Interviewer: The target is a glutaredoxin domain-containing protein from Parapedobacter: MTRIIKFEKNDCAPCNQVSEFLDRRGISYEKVNPFDKPELAIQYKVRTVPTVIVLNQDQETQRIIGFKPEELSALTM

The starting antibody Fv, numbered sequentially along each chain, is: VH: QVQLQESGPGLVKPSQTLSLTCSFSGFSVGSDSFGGGWIRQPSGKGLEWLAHINGRGRAFYNPSLKSRLTISKDTSKNQVSLKITSVTAADTAVYFCAHLARGRLYFDYWGQGTLVTVSS VL: DIQMTQSTSSLSASVGDRVTITCRASQSISKFLNWYQQKPGKAVKLLIYYASSLQSGVPSRFSGSGSGTDYTLTISSLQQEDFATYFCQQDLRLPLTFGQGTKLEIK

Computed backbone of the complex, before any changes:
Amino acid sequence: MTRIIKFEKNDCAPCNQVSEFLDRRGISYEKVNPFDKPELAIQYKVRTVPTVIVLNQDQETQRIIGFKPEELSALTM
Amino acid sequence: QVQLQESGPGLVKPSQTLSLTCSFSGFSVGSDSFGGGWIRQPSGKGLEWLAHINGRGRAFYNPSLKSRLTISKDTSKNQVSLKITSVTAADTAVYFCAHLARGRLYFDYWGQGTLVTVSS
Amino acid sequence: DIQMTQSTSSLSASVGDRVTITCRASQSISKFLNWYQQKPGKAVKLLIYYASSLQSGVPSRFSGSGSGTDYTLTISSLQQEDFATYFCQQDLRLPLTFGQGTKLEIK
Repeated sequence: MTRIIKFEKNDCAPCNQVSEFLDRRGISYEKVNPFDKPELAIQYKVRTVPTVIVLNQDQETQRIIGFKPEELSALTM
Repeated sequence: QVQLQESGPGLVKPSQTLSLTCSFSGFSVGSDSFGGGWIRQPSGKGLEWLAHINGRGRAFYNPSLKSRLTISKDTSKNQVSLKITSVTAADTAVYFCAHLARGRLYFDYWGQGTLVTVSS
Repeated sequence: DIQMTQSTSSLSASVGDRVTITCRASQSISKFLNWYQQKPGKAVKLLIYYASSLQSGVPSRFSGSGSGTDYTLTISSLQQEDFATYFCQQDLRLPLTFGQGTKLEIK
């Protein structure tokens, strides 16, 4: 089971770029604001936003920090 | 075998609504992975993306045509349709329907195109 | 919006020639660049996606390359059936935009 988590905040242009990239391609993901859920940011050791974490069977298989279209393209398969 | 076929009116008078339909074979328009859209080409000119719709029904439009466009799908007929309101001579073009590759924004299969002329 | 420019509108070549068609984006498109072939009265055909990936069923004489803003389509040994108009298209962001086309004509 693949689960995609995007760590983001308000007023964040590169966060919006990541969301637009994923949304326009029909890729589902969970939005997490580290302010609202600091325990998740600590758990996944997220220090900056945007950060996209890909989990396969609860194991992290990818981490994409920032808006990086070439890395994000791997999520479209 | 994949086949896309456009159907349209051929001739439309200015200020009227242009309606186009694309029949899909080889893809289910109701599939979550589906994507389909419309591109047009005025005579002797380049290609212009108009709109596309995904399997979940979310539509995306070229802002240059803004509120004049409506894209929709009919899963029972396996069709995607486009409406363009308030047409002018600038809307005269060959209209193509095309399939978006799974999870992508490029068009892996196209119809042959249908000419629509807007004549005053 | 991202503008796509094909600086050559028409190009003459002979069967067997190596042909290169260029495409430039107004800003970096990170290899989100596709190539299409158009012949009159026929469905447009996808040739190359993601700058260099060959679509299934496309002959290996077609190849793509490039990064950033500058991209090329190459036909290594031109065949009679390759005389057509070629379009590039970016798919990094909406609106999806095409180059104006390069018509490849017989010399």

Designer: All structures and binding effects here are computed predictions, not measurements.

Interviewer: The first trial is light-chain L94→S in CDR-L3, where leucine rests against target R24. What happens?

Designer: The substitution is predicted to stabilize the complex, and this variant becomes the parent. Serine still touches target R24. Heavy-chain H52 gains a hydrogen bond to that residue's backbone, while target D23 gains a salt bridge with heavy-chain R58 and packing from heavy-chain F60. Some light-chain contacts with target P69, E70 and S73 disappear. A smaller side chain may let the antibody settle toward target D23.

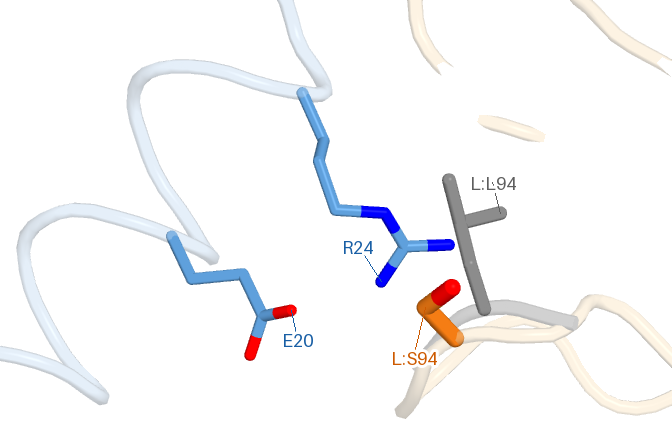
Light-chain L94→S beside target E20 and R24, with the old side chain gray, the new one orange and target residues blue. Dashes in these pictures mark polar contacts in a single prediction; the description keeps to bonds found in a majority of the models.

Interviewer: Heavy-chain N54, in CDR-H2, only grazes target D23 and G26. What does N54→Q do?

Designer: It outperforms the parent in silico by a wide margin and is kept. Glutamine hydrogen-bonds to the backbone of target D23 and R24, and light-chain Y50 regains its hydrogen bond to target S73. The extra methylene probably helps the side chain reach the helix.

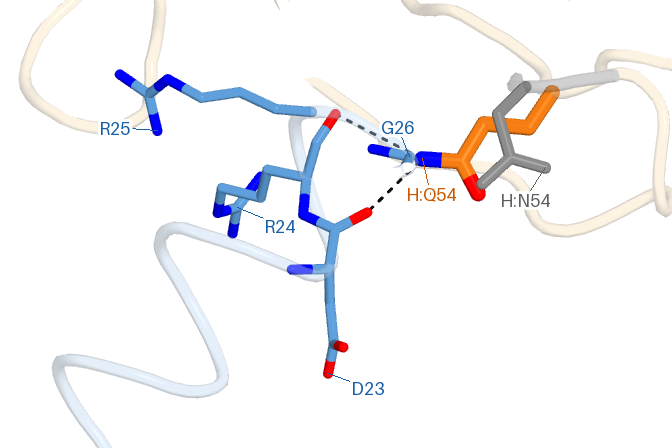
Heavy-chain N54→Q with target D23, R24, R25 and G26.

Interviewer: And heavy-chain R102→F, replacing a CDR-H3 arginine that lies against target M77?

Designer: That is predicted to destabilize the complex severely, so arginine stays. Phenylalanine merely brushes target G26 and T76. Heavy-chain Q54 picks up contact with target G26, but light-chain Y50 loses its bond to target S73. The rigid ring apparently cannot follow arginine's flexible path to target M77.

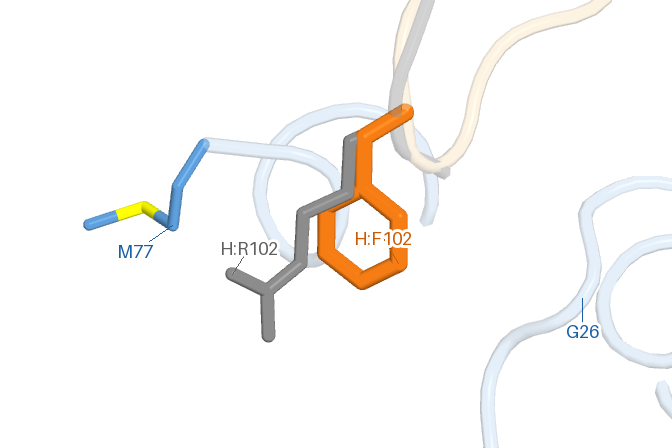
Heavy-chain R102→F with target G26 and M77.

Interviewer: Light-chain D91, in CDR-L3, hydrogen-bonds through its backbone to target R25. How does D91→Y fare?

Designer: It underperforms in silico and is dropped. The backbone bond survives, and contacts even appear elsewhere, with target F21, R25 and P69, so the contacts don't explain the result. Removing a negative charge beside target R25 may be the cost.

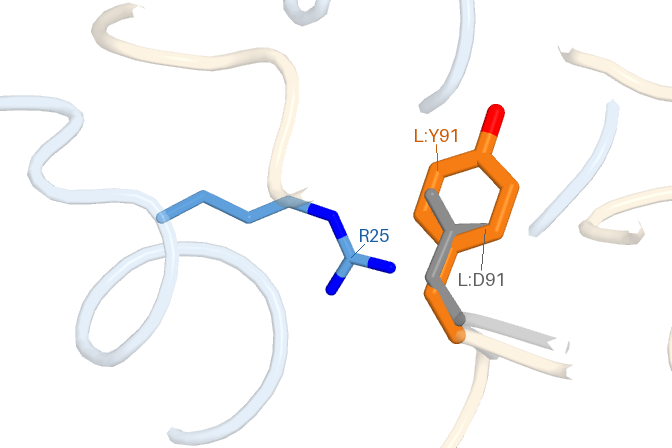
Light-chain D91→Y with target R25.

Interviewer: In CDR-L1, light-chain F32 sits against target F21, P69 and S73. What about F32→W?

Designer: Strong destabilization is predicted, and the parent stands. Tryptophan contacts target F21, S73 and T76 and hydrogen-bonds to the backbone of target P69. Those contacts reveal no obvious penalty, though the larger ring may fit poorly where the helices meet.

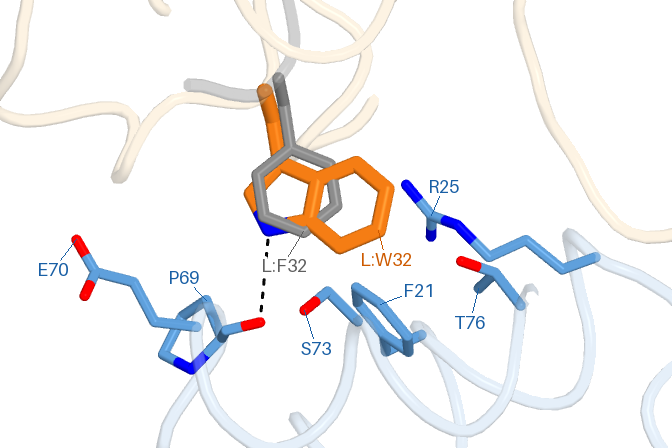
Light-chain F32→W among target F21, R25, P69, E70, S73 and T76.

Interviewer: Light-chain R93, in CDR-L3, has no consistent target contact. What comes of R93→Y?

Designer: This variant outperforms the parent in silico and replaces it. Tyrosine only skims target R24 and F67, but its neighbors engage. Light-chain D91 forms a salt bridge with target R25, while light-chain L92 meets target F21 and bonds through its backbone to target R24. Light-chain S30 and S94 lose packing against target E70 and R24, respectively. The benefit looks indirect, perhaps from a reseated loop or less positive charge near the target's arginines.

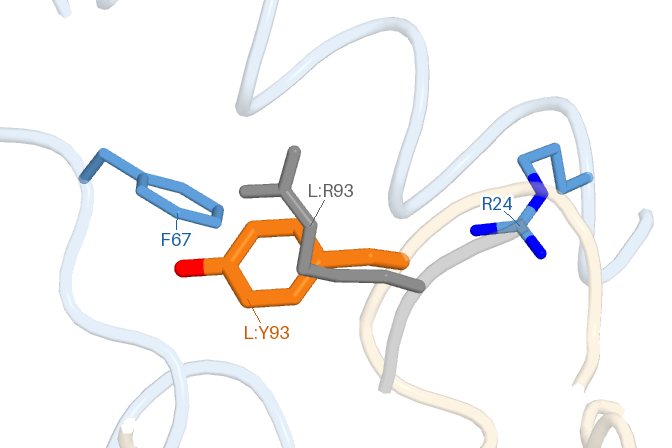
Light-chain R93→Y with target R24 and F67.

Interviewer: Heavy-chain R104, in CDR-H3, touches target T76 and M77 and hydrogen-bonds to the threonine's backbone. What does R104→Q bring?

Designer: It is predicted to stabilize the complex and carries forward. Glutamine gives up target M77 but keeps the packing and backbone bond at target T76, adding a hydrogen bond to its side chain. Light-chain S30 also meets target P69. A shorter, neutral amide plausibly suits the threonine's hydroxyl better.

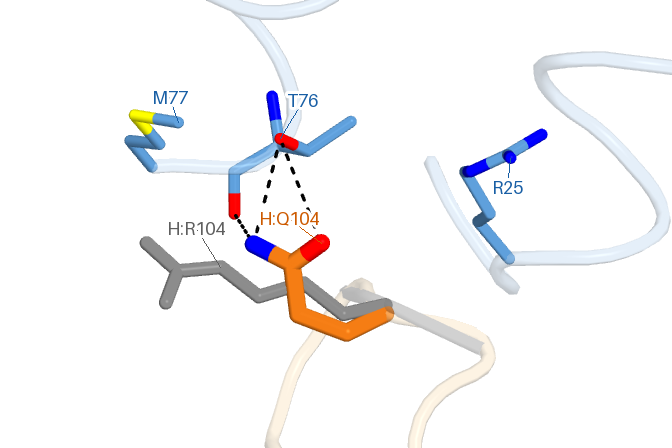
Heavy-chain R104→Q with target R25, T76 and M77.

Interviewer: Heavy-chain Q54 bonds to the backbone of target D23 and R24. What happens with Q54→L?

Designer: The two perform about equally in silico, so glutamine remains. Leucine lightly touches target D23 through G26, and its side chain cannot hydrogen-bond. Glutamine's advantage over asparagine may therefore owe more to shape, or the cost of shedding water, than to those bonds alone.

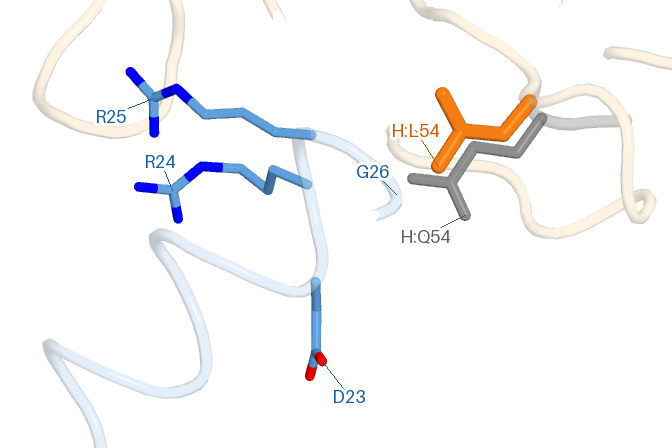
Heavy-chain Q54→L with target D23, R24, R25 and G26.

Interviewer: In the current parent, light-chain S94 lies against target R24. How about S94→M?

Designer: Methionine underperforms in silico and is set aside. It still contacts target R24, but the salt bridge between light-chain D91 and target R25 goes, along with packing at target D23 and M77. Added bulk here may displace neighboring contacts.

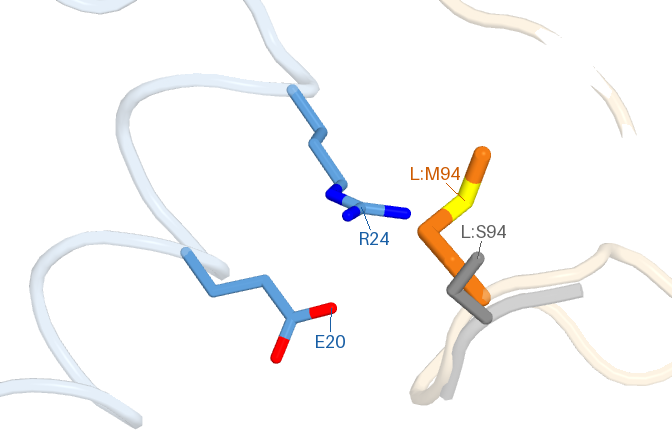
Light-chain S94→M with target E20 and R24.

Interviewer: What does light-chain F32→Q do, replacing the ring against target F21, P69 and S73?

Designer: The prediction is a destabilized complex, so phenylalanine stays. Glutamine hydrogen-bonds to target S73, and heavy-chain R56 to target S28. However, the ring's packing disappears, heavy-chain Q104 loses part of its contact with target T76, and light-chain Y50 loses its bond to target S73. New polar contacts seem a poor exchange for nonpolar packing here.

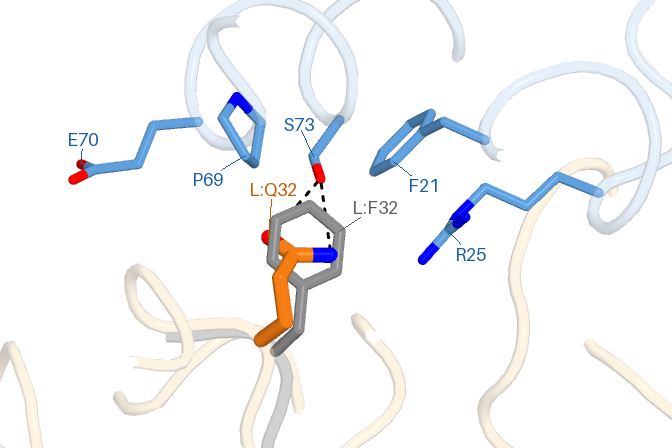
Light-chain F32→Q among target F21, R25, P69, E70 and S73.

Interviewer: And light-chain F32→T, at that same patch?

Designer: It underperforms the parent in silico and is not retained. Threonine scarcely reaches target S73. Heavy-chain Q104 loses packing against target T76, and light-chain Y50 again loses its hydrogen bond. Threonine is probably too short to span the patch.

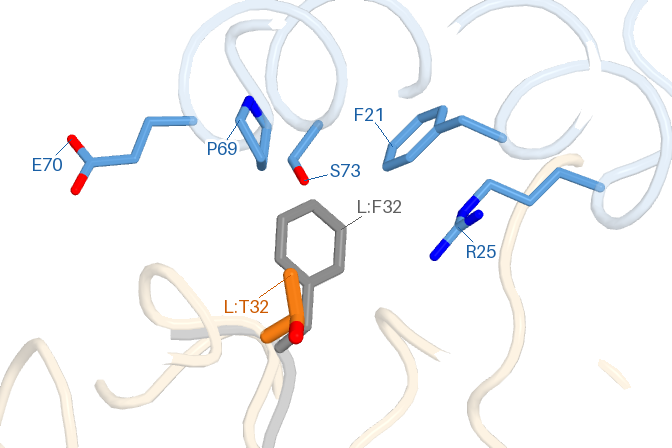
Light-chain F32→T among target F21, R25, P69, E70 and S73.

Interviewer: Light-chain S94→I puts a branched side chain where serine meets target R24. What is the result?

Designer: It is predicted to destabilize the complex, leaving the parent unchanged. Isoleucine keeps that contact, but light-chain D91 loses its salt bridge, light-chain L92 its backbone bond to target R24, and light-chain Y50 its contact with target M77. Crowding of the loop is a likely cause.

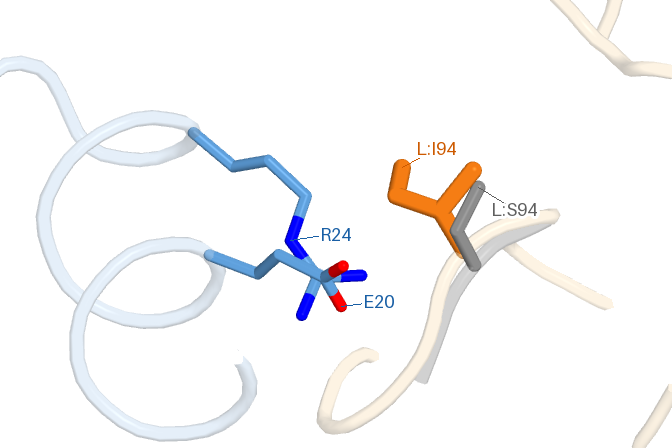
Light-chain S94→I with target E20 and R24.

Interviewer: Heavy-chain L105, in CDR-H3, nestles against target R24 and R25. How does L105→W compare?

Designer: It underperforms badly in silico, so leucine is kept. Tryptophan touches target R24 and bonds to its backbone, but no longer packs against target R25. Heavy-chain H52 and Q104 lose their hydrogen bonds to target R24 and T76, respectively. The bulky indole probably pushes these neighbors out of position.

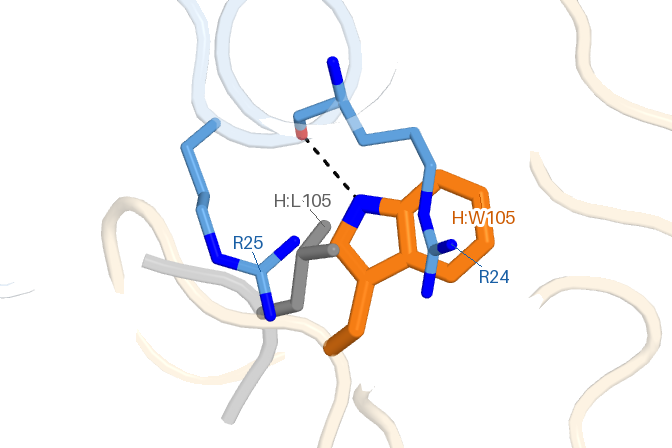
Heavy-chain L105→W with target R24 and R25.

Interviewer: Light-chain K31, in CDR-L1, just brushes target E70. What about K31→Y?

Designer: Predicted stability is essentially unchanged, and lysine stays. Tyrosine makes fuller contact with target E70, but that may merely offset losing a positive charge near the glutamate.

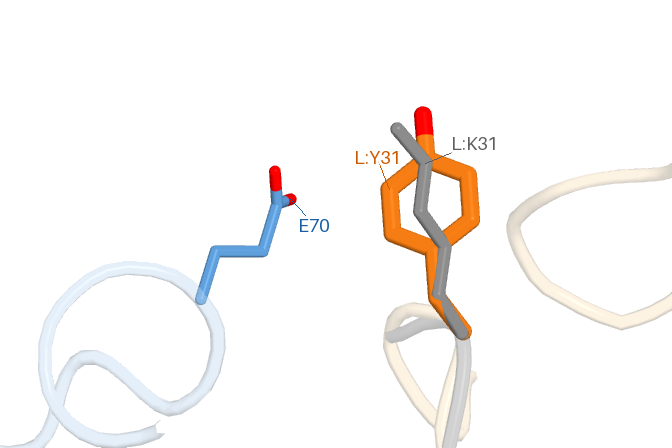
Light-chain K31→Y with target E70.

Interviewer: What follows from light-chain S94→W, where serine contacts target R24?

Designer: The variant underperforms in silico and is discarded. Tryptophan also lies against target R24, but light-chain L92 loses its backbone bond to that arginine. Together with leucine, methionine and isoleucine, this suggests that larger hydrophobic side chains suit the position poorly.

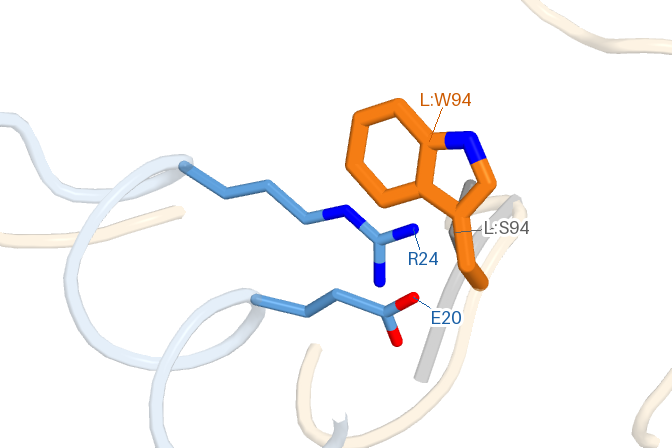
Light-chain S94→W with target E20 and R24.

Interviewer: Light-chain L96, in CDR-L3, makes glancing contact with target R24. What does L96→Q change?

Designer: It roughly ties with the parent in silico and is not adopted. Glutamine hydrogen-bonds to target R24 while light-chain L92 loses its backbone bond to the same residue, so the effects may cancel.

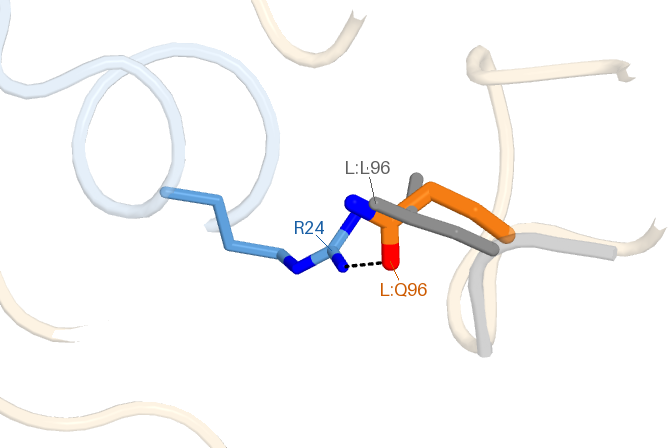
Light-chain L96→Q with target R24.

Interviewer: Which design ranks best overall?

Designer: The one combining light-chain L94→S + R93→Y with heavy-chain N54→Q + R104→Q. It far outperforms the starting antibody in silico, and its interface is predicted with confidence.

Its sequence is: VH: QVQLQESGPGLVKPSQTLSLTCSFSGFSVGSDSFGGGWIRQPSGKGLEWLAHIQGRGRAFYNPSLKSRLTISKDTSKNQVSLKITSVTAADTAVYFCAHLARGQLYFDYWGQGTLVTVSS VL: DIQMTQSTSSLSASVGDRVTITCRASQSISKFLNWYQQKPGKAVKLLIYYASSLQSGVPSRFSGSGSGTDYTLTISSLQQEDFATYFCQQDLYSPLTFGQGTKLEIK

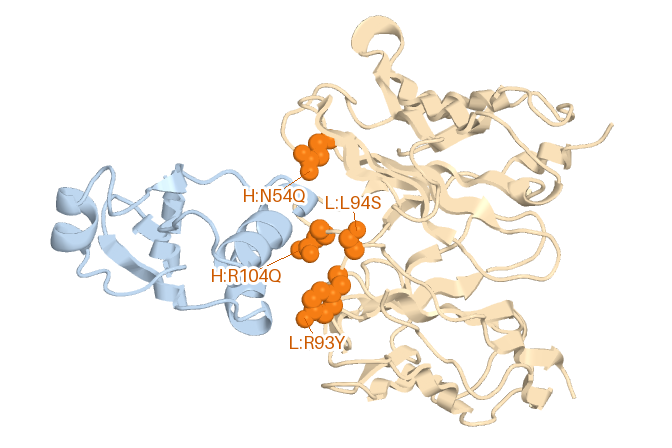
The whole final complex, with the target pale blue, the binder pale orange and side chains that differ from the start as orange spheres.

Interviewer: What does this target want from a binder?

Designer: The predictions favor engaging two helical stretches of the target, F21 to R25 and P69 to T76. Light-chain F32 and L92 bridge them, and at light-chain 32 phenylalanine is preferred over both a larger ring and smaller polar residues.

Around target R24 and R25, they favor leucine at heavy-chain 105, an acidic residue at light-chain 91, tyrosine over arginine at light-chain 93, and a small serine at light-chain 94. Heavy-chain H52, R58 and F60 hold target D23 and R24, with glutamine or leucine serving about equally at heavy-chain 54. Near target T76 and M77, the preference is for glutamine's neutral amide at heavy-chain 104 and a long, flexible arginine at heavy-chain 102.

The predictions argue against bulk at light-chain 94, tryptophan at light-chain 32 or heavy-chain 105, and the aromatic substitutions tried at light-chain 91 and heavy-chain 102. An added hydrogen bond offers little modelled benefit when the surrounding contacts are lost to make it.